Editing an antibody Fv against a RidA family protein

The surface this antibody Fv covers, on a RidA family protein from Rhodobacterales, is mostly helical, with a few adjoining loops. It mixes lysines, an arginine and acidic residues with nonpolar side chains. All structures and binding effects described here are computed, and none has been measured.

Target sequence: MVNSIYSKNLPTHENPIPHAAKVNNLIMSSAISGKDKNTGLYSPEKESQIKIAFKYFRELLASCNCSPQDVIKIDMFFQDKNDRTLVNKFWEETYPNINLRPARHSHQSALPKGCIFQITFTALKKD

Starting Fv: VH: QVQLQESGPGLVKPSETLSLTCAVSGYSITSDLDWGWIRQPPGKGLEWIGSIDAIGNTEYNPSLKSRVTISVDTSKNQFSLKLSSVTAADTAVYYCAGETLAGVGFTNWGQGTLVTVSS VL: QSVLTQPPSVSAAPGQKVTISCSGSSSNGGGWYVSWYQQLPGTAPKKLIYDDSNRASGIPDRFSGSKSGTSATLGITGLQTGDEADYYCGTSDSSDGVVFGGGTKLEIK

HC and LC mark residues of the binder's heavy and light chains, and residues without either label belong to the target. Numbering is sequential along each chain and follows no antibody scheme. Each candidate is built on the current lead, initially the starting Fv, and compared with it.

What happens when HC S31T, HC E99L and LC D51A are combined? HC S31 in CDR-H1 grazes target E47 and S48, HC E99 in CDR-H3 grazes K51, and LC D51 in CDR-L2 forms a salt bridge with R58.

Result: Predicted binding is greatly reduced, and the edits are dropped. The candidate cannot be placed reliably on the target. Losing the charge pair with R58 is a plausible cause, though the other two edits may contribute.

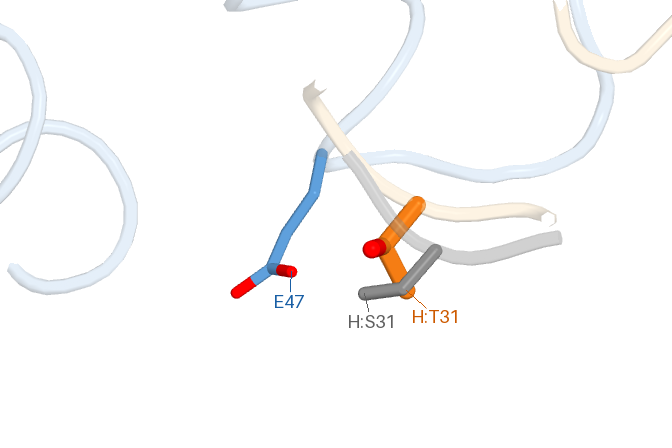
HC S31T is overlaid on the lead's pose near target E47, with the old side chain gray, the new one orange and the target blue. These views use one predicted model apiece and draw its polar contacts as dashes; some don't hold up in repeat predictions, and the text doesn't count them.

How does a candidate with HC D32A, LC G31Q and LC Y33K fare? HC D32 in CDR-H1 pairs with K89, lies near E47 and hydrogen-bonds through its backbone to K51. In CDR-L1, LC G31 shares a backbone hydrogen bond with A62, while LC Y33 bonds to the R58 backbone and rests against R58, A62, S67 and P68.

Result: It comes out far behind in the prediction and is discarded. No dependable binding arrangement emerges. Replacing a well-packed ring with a positive charge beside R58 looks costly, but that edit is not tested alone.

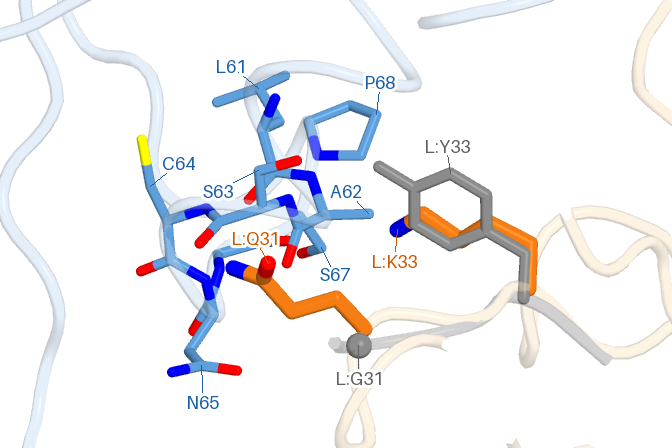
LC Y33K and LC G31Q are overlaid on the lead's pose beside target residues L61 through P68.

HC V104 in CDR-H3 lies against target E93. What does HC V104K do?

Result: The edit is predicted to be very harmful, so valine stays. Although lysine could in principle pair with glutamate, no convincing complex forms. The site may have room for a compact nonpolar group but not a long, charged one.

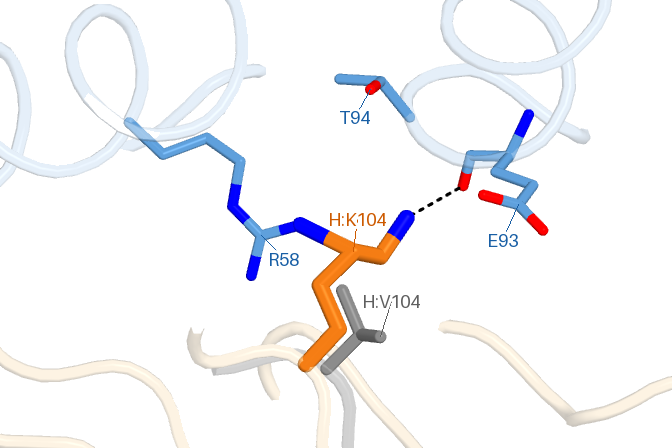
HC V104K is shown with target R58, E93 and T94.

LC G31 meets target A62 backbone to backbone. What is the effect of LC G31R?

Result: Predicted binding is essentially unchanged, and the current lead is kept. The arginine finds no lasting partner and the A62 bond disappears, while HC I55 gains contact with D36. That hydrogen bond therefore seems dispensable, or its loss is offset.

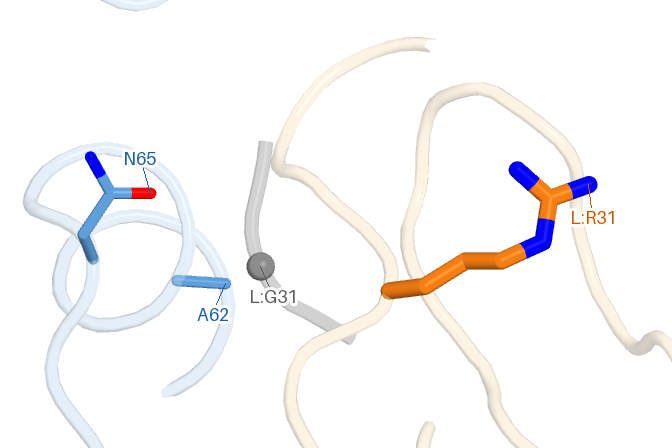
LC G31R is shown with target A62 and N65.

HC A102 in CDR-H3 sits against target K55. How does HC A102D affect the design?

Result: It is expected to reduce affinity sharply and is not kept. The Fv's placement becomes uncertain. A likely explanation is that a carboxylate must shed water to enter this site, a cost that a nearby lysine repays only if the geometry suits.

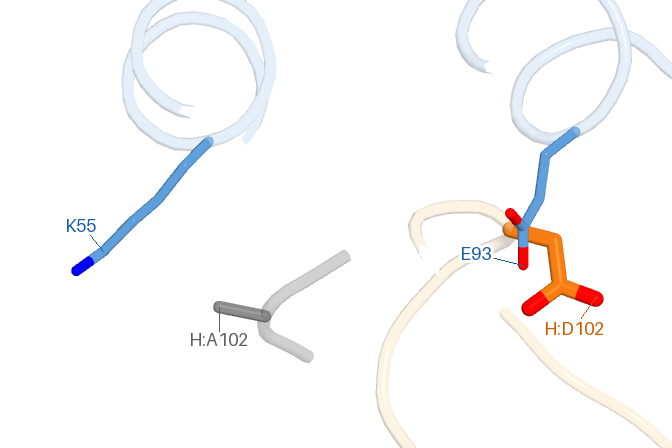
HC A102D is overlaid on the lead's pose with target K55 and E93.

What follows from LC S94R, which replaces a CDR-L3 serine hydrogen-bonded to target N9?

Result: The edit is predicted to be harmless but offers no advantage, so serine remains. Arginine leans on N9 and approaches the similarly charged K55, and HC I55 again picks up D36. Added packing may balance the repulsion and the lost bond.

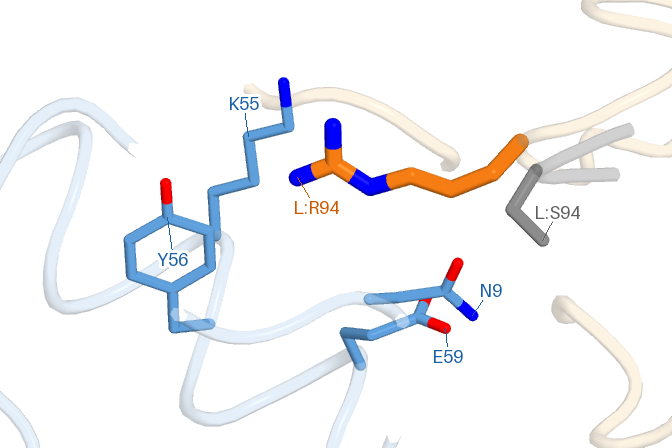
LC S94R is shown with target N9, K55, Y56 and E59.

HC D32 has a salt bridge to K89, a backbone bond to K51 and an acidic neighbor in E47. What does HC D32I do to predicted binding?

Result: Predicted binding is improved, and this candidate becomes the current lead. Isoleucine keeps the backbone bond and nestles against E47, K89 and F90. Relief from repulsion by E47, together with extra nonpolar contact, probably outweighs the lost salt bridge. Even charged residues offer hydrocarbon stems to pack against.

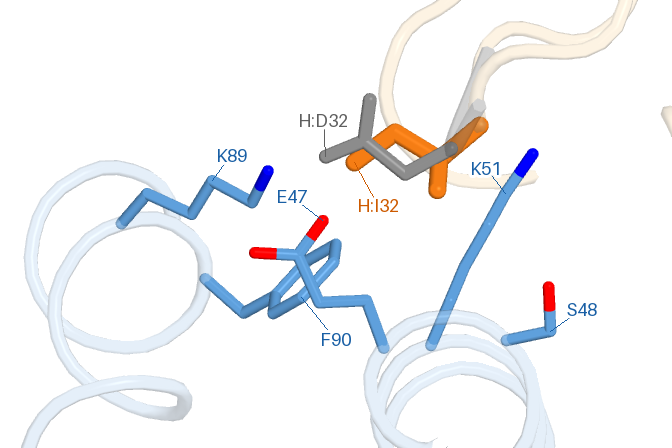
HC D32I is shown with target E47, S48, K51, K89 and F90.

HC G56 in CDR-H2 has no persistent contact with the target. How does HC G56I compare with the current lead?

Result: It comes out behind in the prediction and is set aside. Isoleucine makes no persistent contact either, so the contacts do not explain the decline.

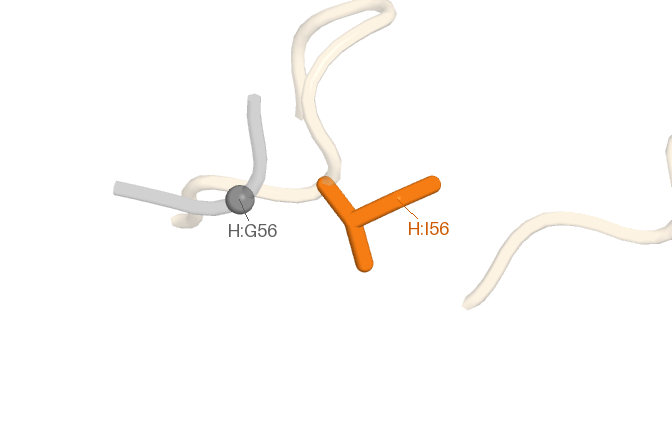
HC G56I is shown with no target residue close enough to draw.

HC I32 touches E47, K89 and F90 and bonds through its backbone to K51. What happens with HC I32L?

Result: The two designs are about level in the prediction, and isoleucine stays. Leucine makes the same contacts, and LC Y33 adds a hydrogen bond to the C66 backbone. Nonpolar bulk appears to matter more here than where the side chain branches.

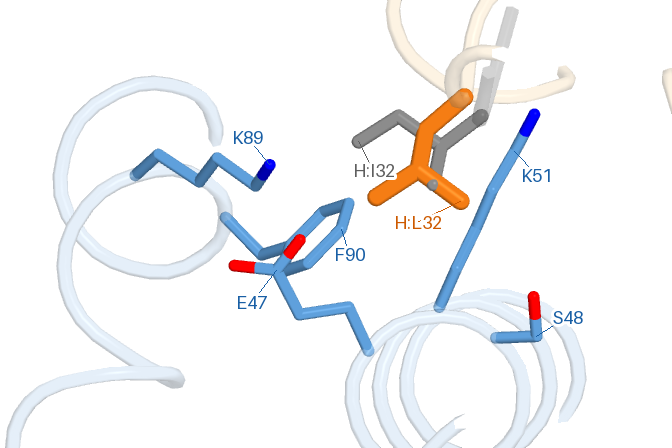
HC I32L is shown with target E47, S48, K51, K89 and F90.

LC Y50, a framework residue, lies against target E93 and hydrogen-bonds to its backbone. What is expected of LC Y50H?

Result: Affinity is expected to fall steeply, and tyrosine is retained. The candidate has no trustworthy docked position. Histidine is also aromatic and can donate a hydrogen bond, but it is probably too short to reproduce tyrosine's reach and packing.

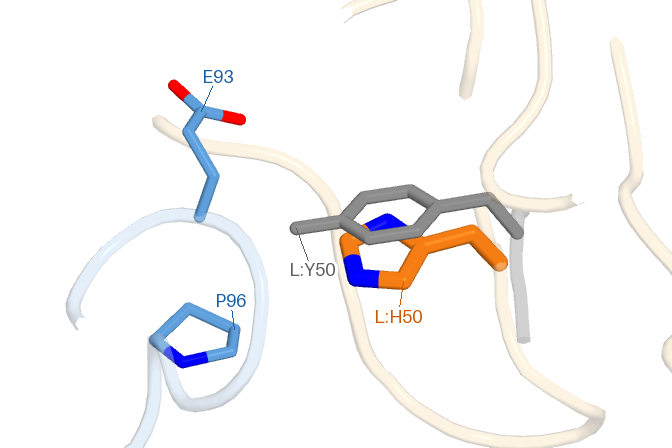
LC Y50H is shown with target E93 and P96.

How do HC T100S, HC G103E and LC G29I work together? In CDR-H3, HC T100 hydrogen-bonds to E93 and HC G103 just reaches R58, while LC G29 in CDR-L1 brushes N65.

Result: The set is predicted to be very harmful and is dropped. Without a reliable complex, new contacts cannot be assigned. The glutamate might crowd the interface or repel E93, and replacing two glycines might strain the loops, but no single edit can be blamed.

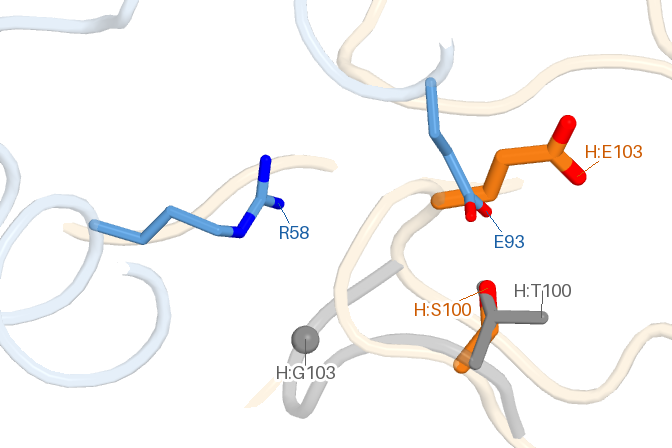
HC T100S and HC G103E are overlaid on the lead's pose with target R58 and E93.

What comes of combining HC A102F, LC N28F and LC G30L? In the current lead, HC A102 touches K55 and bonds through its backbone to R58. In CDR-L1, LC N28 has no stable target partner, and LC G30 skims A62 and N65.

Result: Predicted binding is reduced, so the current lead stands. HC F102 lies against K55 and E59 but lacks the R58 bond. LC F28 engages nothing steadily, LC L30 only skims A62, and LC G31 loses its bond to A62. Since that bond also vanishes harmlessly with LC G31R, the missing R58 bond or the added bulk seems a likelier cause.

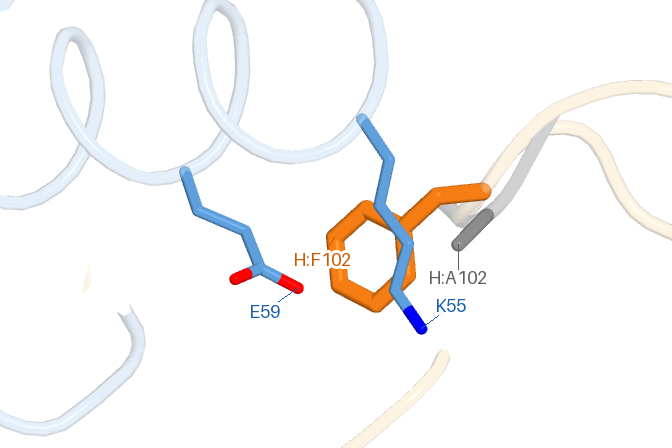
HC A102F is shown with target K55 and E59.

How does a candidate with HC D53L, HC G56I and HC G103A fare? HC D53 and HC G56, both in CDR-H2, have no lasting target contacts, and HC G103 lightly touches R58.

Result: It comes out far ahead in the prediction and becomes the current lead. The Fv shifts on the target, and the HC A103 backbone bonds to E93, while HC L53 and HC I56 still lack steady partners. HC D34 gains a salt bridge to K55, and the backbones of HC E99 and HC L101 bond to K51. In exchange, HC I32 leaves K89, HC T100 loses its E93 bond and HC A102 leaves K55.

The gain plausibly comes from this reseating. Alanine may favor a different CDR-H3 shape, but the credit belongs to the combination, which includes an edit, HC G56I, that is predicted to be harmful alone.

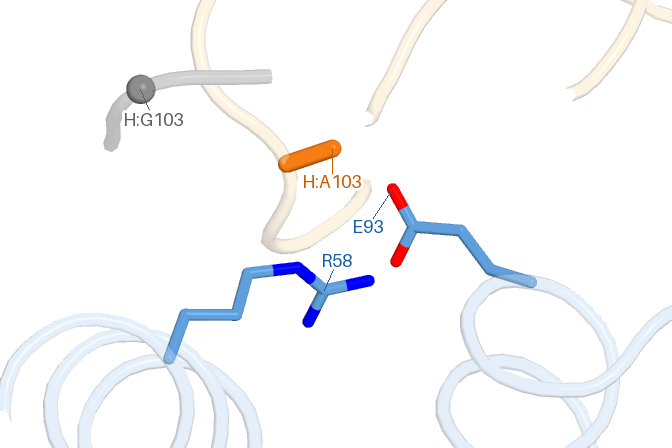
HC G103A is shown with target R58 and E93, with the previous binder overlaid on the new pose.

What do HC D34I, LC N28F and LC S94A do together? HC D34 in CDR-H1 now bridges K51 and K55, LC N28 has no regular partner, and LC S94 only brushes N9.

Result: They are expected to reduce affinity and are not adopted. HC I34 makes no steady contact, so both salt bridges go. The HC E99 and HC L101 bonds to K51 also go, although HC S31 gains one. Contacts at the two LC positions are unchanged, which suggests, without isolating it, that the aspartate matters by holding the lysines in place.

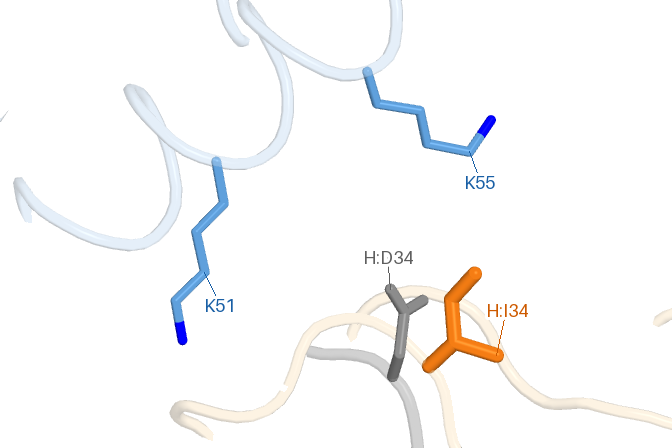
HC D34I is shown with target K51 and K55.

HC T58 in CDR-H2 makes no sustained contact with the target. What is the effect of HC T58P?

Result: Predicted binding is about the same, and threonine is kept. Proline makes no sustained contact either, and its rigid backbone is apparently tolerated here.

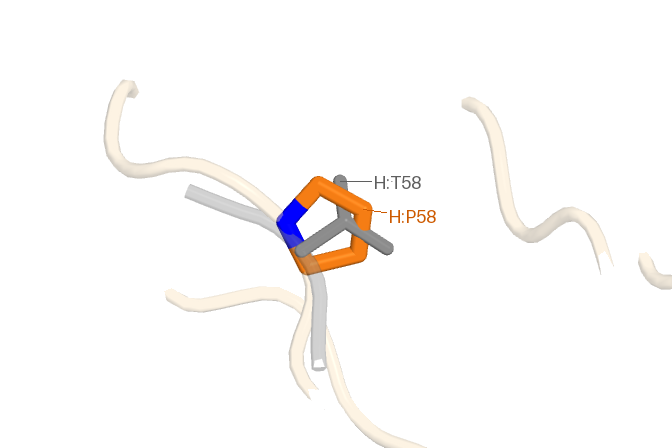
HC T58P is shown with no target residue near enough to draw.

The best design overall carries HC D32I, HC D53L, HC G56I and HC G103A, with the light chain unchanged. It comes out far ahead of the starting Fv in the prediction, and its interface is modelled with confidence.

Final Fv: VH: QVQLQESGPGLVKPSETLSLTCAVSGYSITSILDWGWIRQPPGKGLEWIGSILAIINTEYNPSLKSRVTISVDTSKNQFSLKLSSVTAADTAVYYCAGETLAAVGFTNWGQGTLVTVSS VL: QSVLTQPPSVSAAPGQKVTISCSGSSSNGGGWYVSWYQQLPGTAPKKLIYDDSNRASGIPDRFSGSKSGTSATLGITGLQTGDEADYYCGTSDSSDGVVFGGGTKLEIK

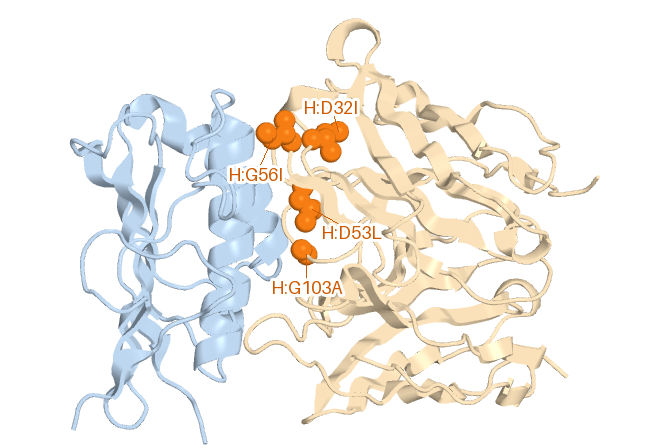
The final complex is shown with the target pale blue, the binder pale orange and the side chains that differ from the start as orange spheres.

On this target, the predictions favor acidic side chains facing the basic patch, with HC D34 at K51 and K55 and LC D51 at R58, though each is replaced only alongside other edits. They also favor tyrosines that both pack and reach the target backbone: LC Y50 at E93 and, on less direct evidence, LC Y33 at R58. Further contacts, untested by edits, come from HC Y27 at K89, HC N57 at D36 and N38, and LC N54 at P96.

In CDR-H3, the favored stretch is nonpolar and mostly small. HC L101 lies against K89, F90 and E93, HC A102 meets F54, and the loop's backbone supplies hydrogen bonds to K51 and E93. At HC 32, isoleucine or leucine is preferred to aspartate, at least before the Fv shifts. The predictions argue against adding charge at HC 102 to 104, even with an opposite charge nearby, and against giving up the two light-chain tyrosines or the salt bridges to K51, K55 and R58.